An antibody Fv against prostate and testis expressed protein 1

The target is prostate and testis expressed protein 1 from the bear family, Ursidae, represented here by a small, cysteine-rich chain. The binder is an antibody Fv with heavy (HC) and light (LC) variable domains, each numbered sequentially. All structures and binding effects described here are inferred by computation, not observed.

Target sequence: MTDIVQCRMCHIQFPGERCSRGRGICTAAEDEGCMTGRIFKKDGTLWLTFMGCLKNCANVDKIKWSVYWVKFRCCRGYDLCNEIL

Starting design: VH: EVQLQQSGPELVKPGASVKMSCKASGYTSTSSATHWNKQSHGKSLEWIGYIFPSGDDTGYNHKFKGKATLTVDKSSSTAYMDVRTLTSEDSAVYYCGREYRYSGYYWGQGTTLTVSS VL: DVLMTQTPLSLPVSLGDQASISCRSSQTYDDPDVKNYVEWYLQKPGQSPKLLIYKTSNRFSGVPDRFSGSGSGTDFTLKISRVEAEDLGVYYCFQRLRRQFTFGGGTKLEIK

Folding the sequences together gives this model.
């Protein structure tokens, strides 16, 4: 079972909707993982989701960005694993 | 060069648990998943699950969920599989496998599990 | 569950013959941009399996060029252009569709 994995790519996805911009597939390189990033408003509600391949992908729970905060999740185990992160 | 050394054969009684190991030697990689597969005598391979060295990315065949538990010890480059509530249907050879970049894909030699009353 | 149907179950050949092994998946991806990849393994008697082909058609390092893989969607094929004695054993296809990782039932390649 080789480690080669296909990841969902999406530049912008609004809550409850399909990908609005940049829907596609990226193939993760040997040092990459599949990523899903989420941007939350101050009150904790989801604003945007984005997905792709990320070099040295690591889970990050809270990156503060003005009145927003960002959460990253990573996976590599199977194709499109980042669709359900 | 990479070798996957699996723990030795096990003879156990029904209802017991067993924990088998898969140790990588000769090269350490922190990025490759270890996969586990079951092969009953004279039958095809069944995929059990995978675990990455972080321990945070795992996946299981639904057939083995609750039956097998995968863990890793990052410091020793050793993956473990715990199989619980053994029955005669669990008698098989169990393989671990791992990709090592530029060296190929390697399977361990297998661990034979015999569950007998 | 995704089924991998592998045919034939037994394939007797003479040395130097071409051999062809088929696998068919019961499912594939809905998204046309996502590829359904298979891997091919050879298990010789008394040995653990060895990888031959990944991503449907790529030979793994050290695998002779007489081995070739092809296919897409649900239908996949392994060909051996000139069977040698060292090619004997059981061949398995393997797919990784959406965490439903499954092996085919195996094809025993044996010399007549």
């Amino acid at each position: 079972m080789t480690d080669i994995v296909q990841c969902r790519m999406c530049h912008i996805q609004f809550p409850g909707e399909r990908c609005s911009r940049g829907r596609g597939i990226c193939t993760a390189a040997e040092d990459e993982g599949c990523m899903t990033g989420r941007i939350f408003k101050k009150d904790g509600t989801l604003w945007l989701t984005f997905m792709g391949c990320l070099k040295n992908c690591a889970n990050v729970d809270k990156i503060k960005w003005s009145v927003y905060w960002v959460k990253f999740r990573c996976c590599r185990g199977y194709d499109l694993c980042n669709e359900i992160l | 060069e990479v070798q996957l050394q699996q723990s030795g054969p096990e003879l156990v009684k029904p209802g017991a648990s067993v924990k088998m190991s898969c140790k990588a030697s000769g090269y350490t990689s922190t990025s490759s998943a270890t996969h586990w597969n079951k092969q009953s005598h004279g039958k095809s391979l069944e995929w059990i699950g995978y675990i990455f060295p972080s321990g945070d990315d795992t996946g299981y065949n639904h057939k083995f969920k609750g039956k097998a538990t995968l863990t890793v010890d990052k410091s020793s480059s050793t993956a473990y599989m715990d199989v619980r509530t053994l029955t005669s249907e669990d008698s098989a050879v169990y393989y671990c496998g791992r990709e090592y970049r530029y060296s190929g894909y390697y399977w361990g030699q297998g661990t034979t599990l015999t569950v007998s009353s | 569950d995704v089924l991998m149907t592998q045919t034939p179950l037994s394939l007797p050949v003479s040395l130097g013959d071409q051999a062809s092994i088929s696998c068919r998946s019961s499912q594939t991806y809905d998204d046309p941009d996502v590829k359904n990849y298979v891997e091919w393994y050879l298990q010789k008697p008394g040995q653990s399996p060895k990888l031959l082909i990944y991503k449907t058609s790529n030979r793994f390092s050290g695998v002779p060029d007489r081995f070739s893989g092809s296919g897409s969607g649900t239908d996949f094929t392994l060909k051996i252009s000139r069977v040698e004695a060292e090619d004997l054993g059981v061949y398995y296809c393997f797919q990784r569709l959406r965490r439903q990782f499954t092996f085919g039932g195996g094809t025993k390649l044996e010399i007549k």

The site combines the target's N-terminal segment, Met1 to Arg8, with the stretches from Arg23 to Glu30 and from Cys75 to Ile84. Much of it is loop, offering exposed backbone as well as charged and nonpolar side chains. Each mutant is built on the running best, initially the starting design.

With aspartate in place of LC Lys55, predicted binding is far worse than that of the running best. The lysine, in CDR-L2, rests against target Ile4, whereas the mutant yields no reliable pose. Aspartate lacks lysine's long aliphatic stem and reverses its charge, and either difference could be responsible.

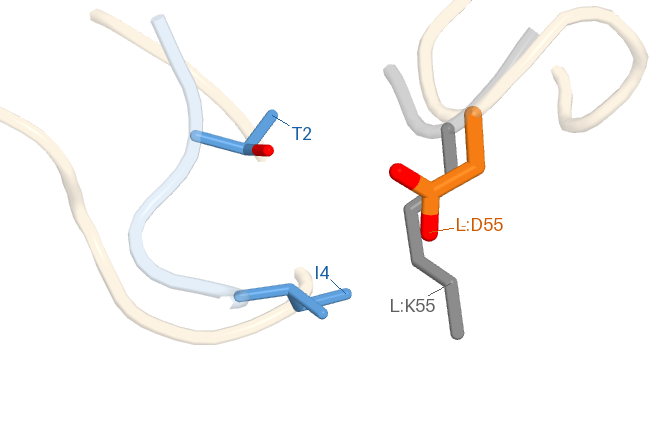
Aspartate in place of LC Lys55 near target Thr2 and Ile4, with the old side chain gray, the new one orange and target residues blue. Here and below, any dashes link polar atoms that lie close in one sampled model; the discussion ignores those that don't recur across predictions.

Arginine in place of LC Tyr29 does essentially nothing to predicted binding. The hydrogen bond from this CDR-L1 position to target Asp79 becomes a salt bridge, while LC Asp31 comes close to the like charge of target Glu83. One polar contact seems to substitute for another without net gain, and the tyrosine stays.

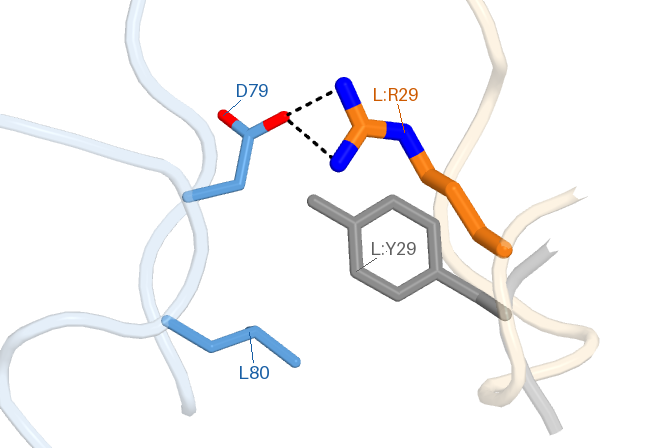
Arginine in place of LC Tyr29, with target Asp79 and Leu80.

After three swaps together, glutamine in place of HC Arg101, isoleucine in place of HC Tyr102 and arginine in place of LC Tyr29, the computed affinity is lower. No dependable pose emerges. Arg101 had formed a salt bridge with target Glu30, which neutral glutamine cannot reproduce, while Tyr102 had no steady contact. Since the LC swap is neutral alone, suspicion falls on the two CDR-H3 swaps, which cannot be separated here.

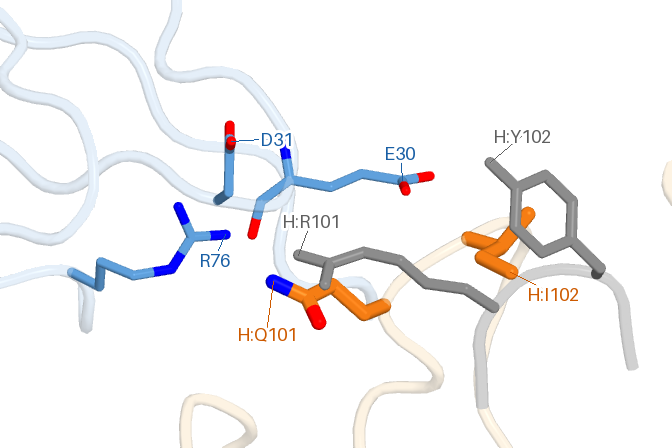
Glutamine in place of HC Arg101 and isoleucine in place of HC Tyr102, laid onto the earlier pose, with target Glu30, Asp31 and Arg76.

For asparagine in place of HC Tyr50, the modelled effect on binding is neutral. The CDR-H2 ring lies against target Gly77, which the smaller amide only grazes. HC Asp57 also loses its hydrogen bond to the backbone of target Arg76, and LC Phe101 leaves target Tyr78. These losses do not explain the unchanged outcome, and the swap is not kept.

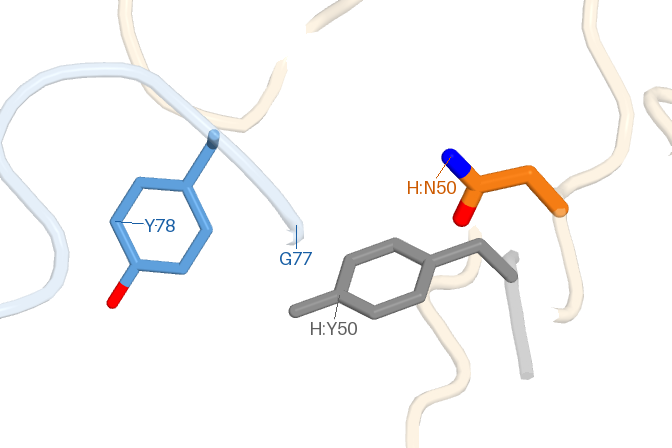
Asparagine in place of HC Tyr50, with target Gly77 and Tyr78.

With aspartate in place of HC Glu99, binding is predicted to be better than that of the running best. Both acids at this CDR-H3 position lie against target Thr2 and Asp3, hydrogen bond to the Asp3 backbone and sit near its negative charge. HC Ser32 even loses its hydrogen bond to Asp3, so the contacts offer no clear reason, although a shorter side chain may fit more easily. This mutant becomes the running best.

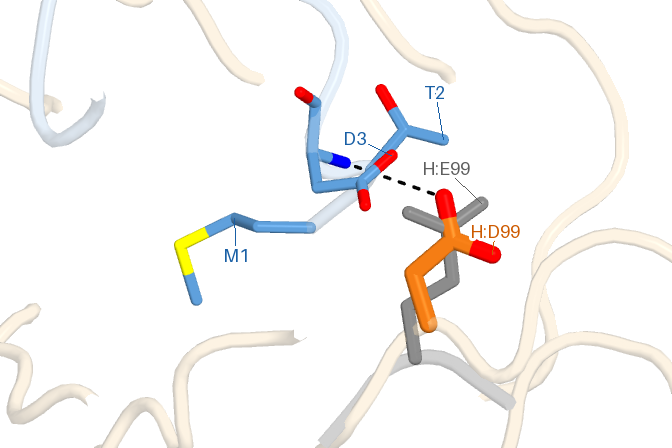
Aspartate in place of HC Glu99, with target Met1, Thr2 and Asp3.

Tyrosine in place of HC Arg101 greatly reduces predicted binding. In the running best the arginine lies against target Glu30, though also near the positive charge of target Arg76. Tyrosine would remove that repulsion, yet the mutant has no trustworthy pose. A flexible, positive side chain may suit this spot better than a rigid ring.

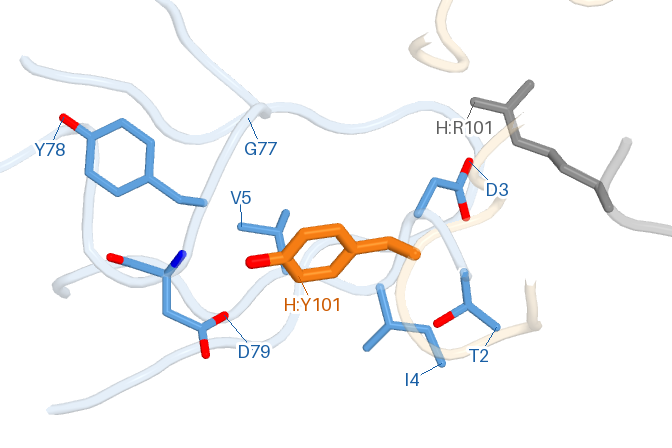
Tyrosine in place of HC Arg101, laid onto the earlier pose, with target Thr2 to Val5 and Gly77 to Asp79.

With arginine in place of HC Asp99, aspartate in place of HC Tyr105 and proline in place of LC Arg99, the expected affinity is lower. The pose shifts. The new arginine hardly reaches target Asp3 despite its complementary charge, and position 105 gives up its packing and backbone hydrogen bond with target Met1. The proline still meets target Tyr78, but LC Lys35 and Tyr37 lose target Gln6. A disturbed hold on the N-terminal segment is a plausible cause, though no single swap can be blamed.

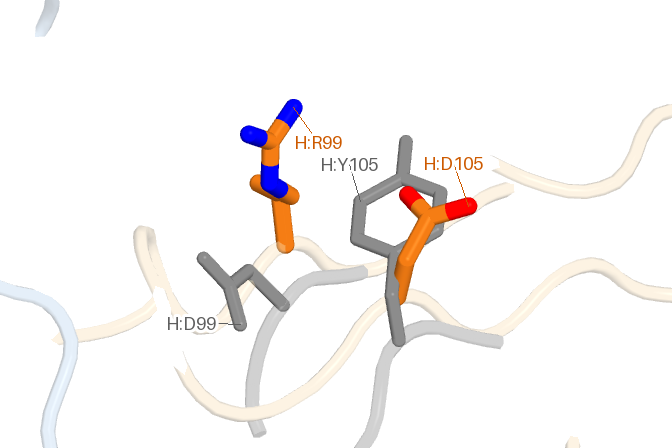
Arginine in place of HC Asp99 and aspartate in place of HC Tyr105, with the old binder laid onto the new pose and no target residue near enough to draw.

The computed effect of tyrosine in place of LC Asp31 is strongly unfavorable. The aspartate, in CDR-L1, forms salt bridges with target Arg8 and Arg23, and the mutant cannot be placed with confidence. A bulky neutral ring is probably a poor substitute for a compact carboxylate beside these positive charges.

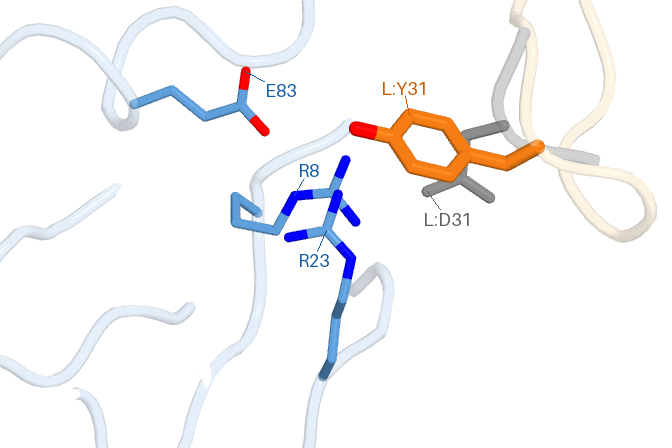
Tyrosine in place of LC Asp31, laid onto the earlier pose, with target Arg8, Arg23 and Glu83.

With alanine in place of HC Asp99, modelled binding is better than that of the running best. Alanine keeps the packing against target Thr2 and Asp3, shedding both the hydrogen bond and the charge repulsion. HC Tyr102 now settles against target Asp3 and Ile4 and makes a backbone-to-backbone hydrogen bond with Asp3, while HC Arg101 largely leaves target Glu30 and HC Tyr105 loses its hydrogen bond to target Met1. The progression from glutamate through aspartate to alanine suggests that a small, uncharged residue lets CDR-H3 close around the target. The alanine is carried forward.

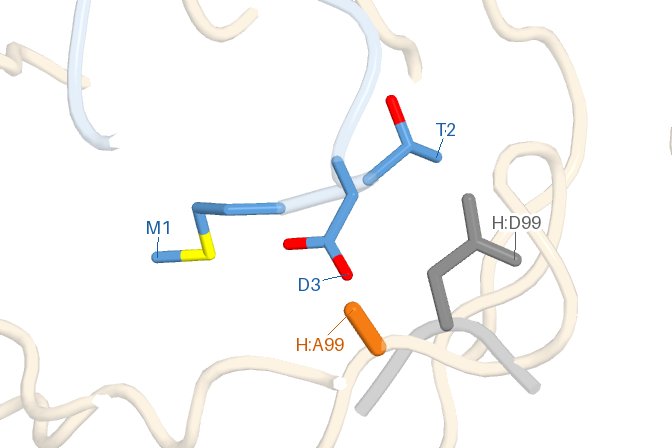
Alanine in place of HC Asp99, with target Met1, Thr2 and Asp3.

Glutamate in place of HC His35 sharply reduces predicted binding. The CDR-H1 histidine packs against target Met1, whereas glutamate meets target Thr2, and Met1 now touches LC Leu51 and Tyr54. HC Tyr102 loses its hold on target Asp3, and a restored salt bridge from HC Arg101 to target Glu30 does not compensate. A carboxylate appears to make a poor wall for the methionine's largely nonpolar pocket.

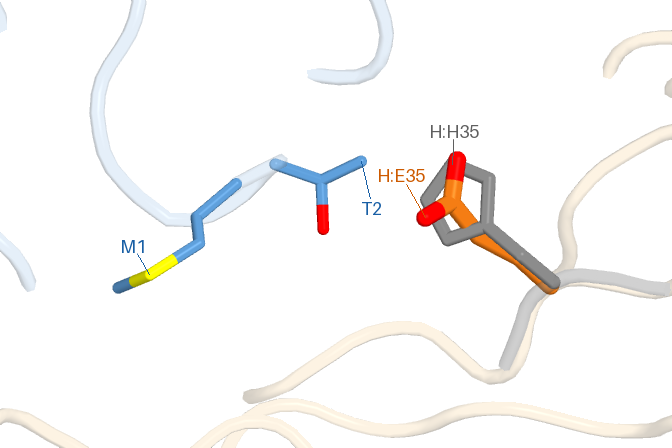
Glutamate in place of HC His35, with target Met1 and Thr2.

After leucine is put in place of LC Tyr29, the computed affinity is much lower. The tyrosine had hydrogen bonded to target Asp79, and the mutant gives no convincing pose. Unlike tyrosine and arginine, leucine is short and wholly aliphatic, so it may lack the reach or polarity to engage this loop.

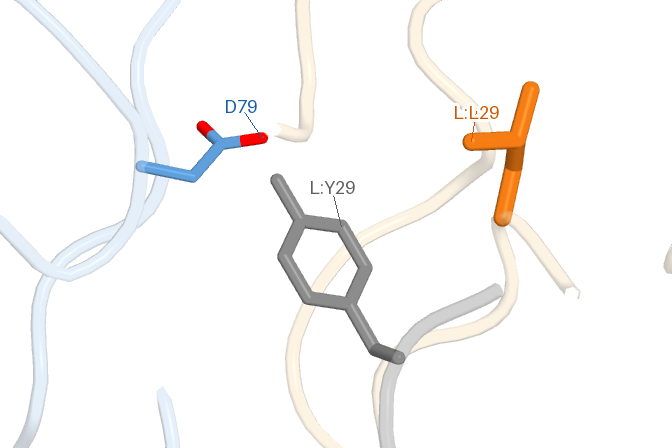
Leucine in place of LC Tyr29, laid onto the earlier pose, with target Asp79.

The joint effect of glutamate in place of HC Ser31, proline in place of HC Arg101 and arginine in place of LC Glu39 is predicted to be strongly unfavorable. Neither HC position has more than a glancing contact before or after. LC Glu39, however, had packed against target Met1 and Thr2 and hydrogen bonded to both the side chain and backbone of Thr2, and arginine keeps only the backbone bond. HC His35 loses target Met1, and HC Tyr102 its backbone bond to target Asp3. The charge reversal is a likely contributor, but proline could also distort CDR-H3.

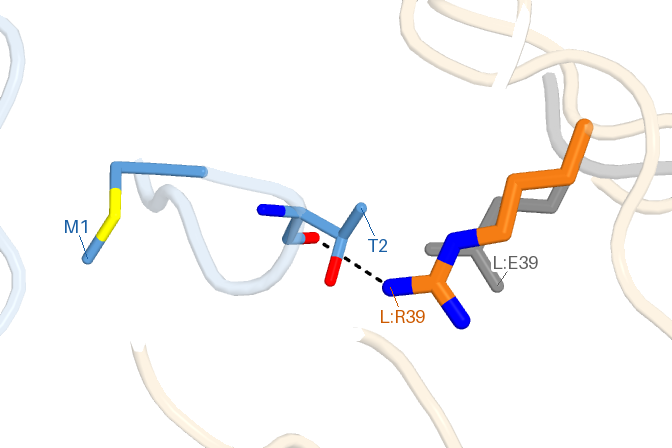
Arginine in place of LC Glu39, with target Met1 and Thr2.

With glutamate in place of HC Asp57, isoleucine in place of HC Thr58 and tryptophan in place of LC Tyr29, expected binding is better than that of the running best. The longer CDR-H2 acid keeps the hydrogen bond to the backbone of target Arg76, adds another to that of Gly77, and packs against Cys75 and Arg76. Position 58 has no steady contact in either form. Tryptophan trades the hydrogen bond to target Asp79 for packing across Asp79 and Leu80, while LC Val34 leaves Leu80. Greater reach and a broader ring may both help, but the credit belongs to the set, and all three swaps are kept.

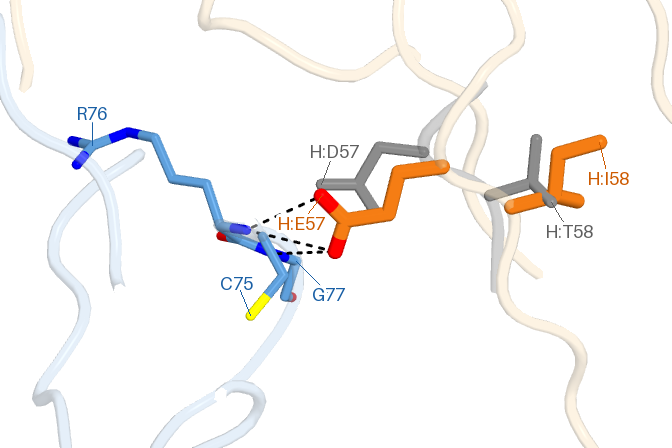
Glutamate in place of HC Asp57 and isoleucine in place of HC Thr58, with target Cys75, Arg76 and Gly77.

Phenylalanine in place of HC Tyr105 reduces modelled binding. The tyrosine lies against target Met1 and Thr2, but phenylalanine has no lasting contact. The pose moves, and HC His35 and Trp47 lose Met1. Only a hydroxyl is removed, and it makes no evident hydrogen bond to the target in the running best, so its role may be to position the ring.

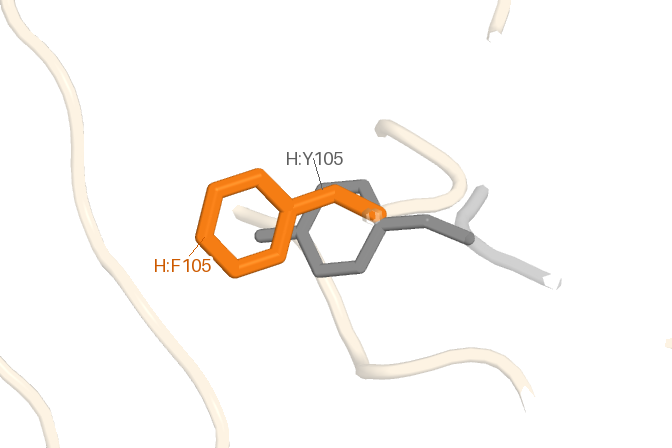
Phenylalanine in place of HC Tyr105, with the old binder laid onto the new pose and no target residue near enough to draw.

With serine in place of LC Glu39, the predicted affinity is lower. The glutamate's packing against target Met1 and Thr2 and its hydrogen bonds to Thr2 vanish. The pose shifts, taking Met1 away from HC His35 and Trp47 and toward HC Tyr100. Together with the earlier arginine mutant, this suggests that the position needs both length and a hydrogen bond acceptor.

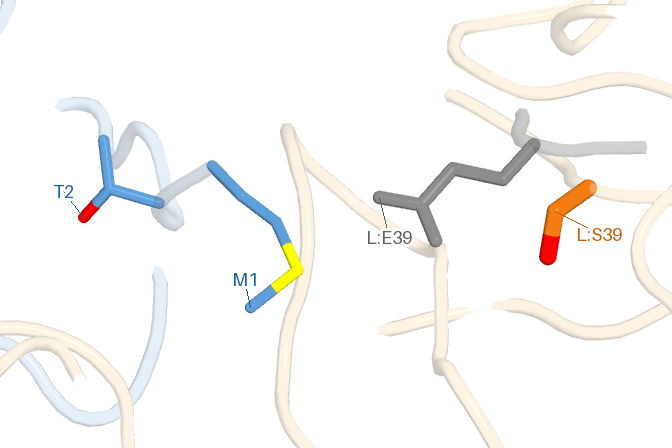
Serine in place of LC Glu39, with target Met1 and Thr2.

The best design overall carries HC Glu57, Ile58 and Ala99 with LC Trp29. Its modelled interface is confident, and it is predicted to bind far better than the starting design.

Final design: VH: EVQLQQSGPELVKPGASVKMSCKASGYTSTSSATHWNKQSHGKSLEWIGYIFPSGDEIGYNHKFKGKATLTVDKSSSTAYMDVRTLTSEDSAVYYCGRAYRYSGYYWGQGTTLTVSS VL: DVLMTQTPLSLPVSLGDQASISCRSSQTWDDPDVKNYVEWYLQKPGQSPKLLIYKTSNRFSGVPDRFSGSGSGTDFTLKISRVEAEDLGVYYCFQRLRRQFTFGGGTKLEIK

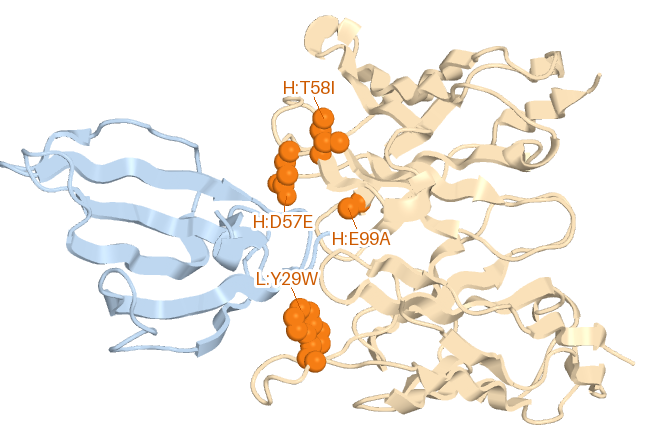
The whole final complex, with the target pale blue, the binder pale orange and the side chains that differ from the start as orange spheres.

The predictions favor a binder that encloses the target's N-terminal segment between its two domains. Target Met1 sits among the rings of HC His35, Trp47 and Tyr105 and LC Phe94, Phe101 and Phe103, while LC Glu39, Tyr41 and Arg96 supply hydrogen bonds to the segment. Beside target Asp3, a small neutral residue is preferred at HC 99, apparently making room for HC Tyr102. LC Lys55 is best retained against target Ile4, as is HC Arg101, although its final contacts do not explain why.

Around this core, the models favor an acid at LC 31 facing target Arg8 and Arg23, and a large side chain with a polar group at LC 29 facing target Asp79. Glutamate at HC 57 reaches the backbone of target Arg76 and Gly77, though its benefit, like that of LC Trp29, is seen only in combination. The predictions argue against an acid at HC 35 or LC 55, leucine at LC 29, a ring at LC 31, shortening LC Glu39 and removing the hydroxyl of HC Tyr105. An added salt bridge does not by itself improve computed binding, whereas the mutants that dislodge target Met1 consistently fare worse.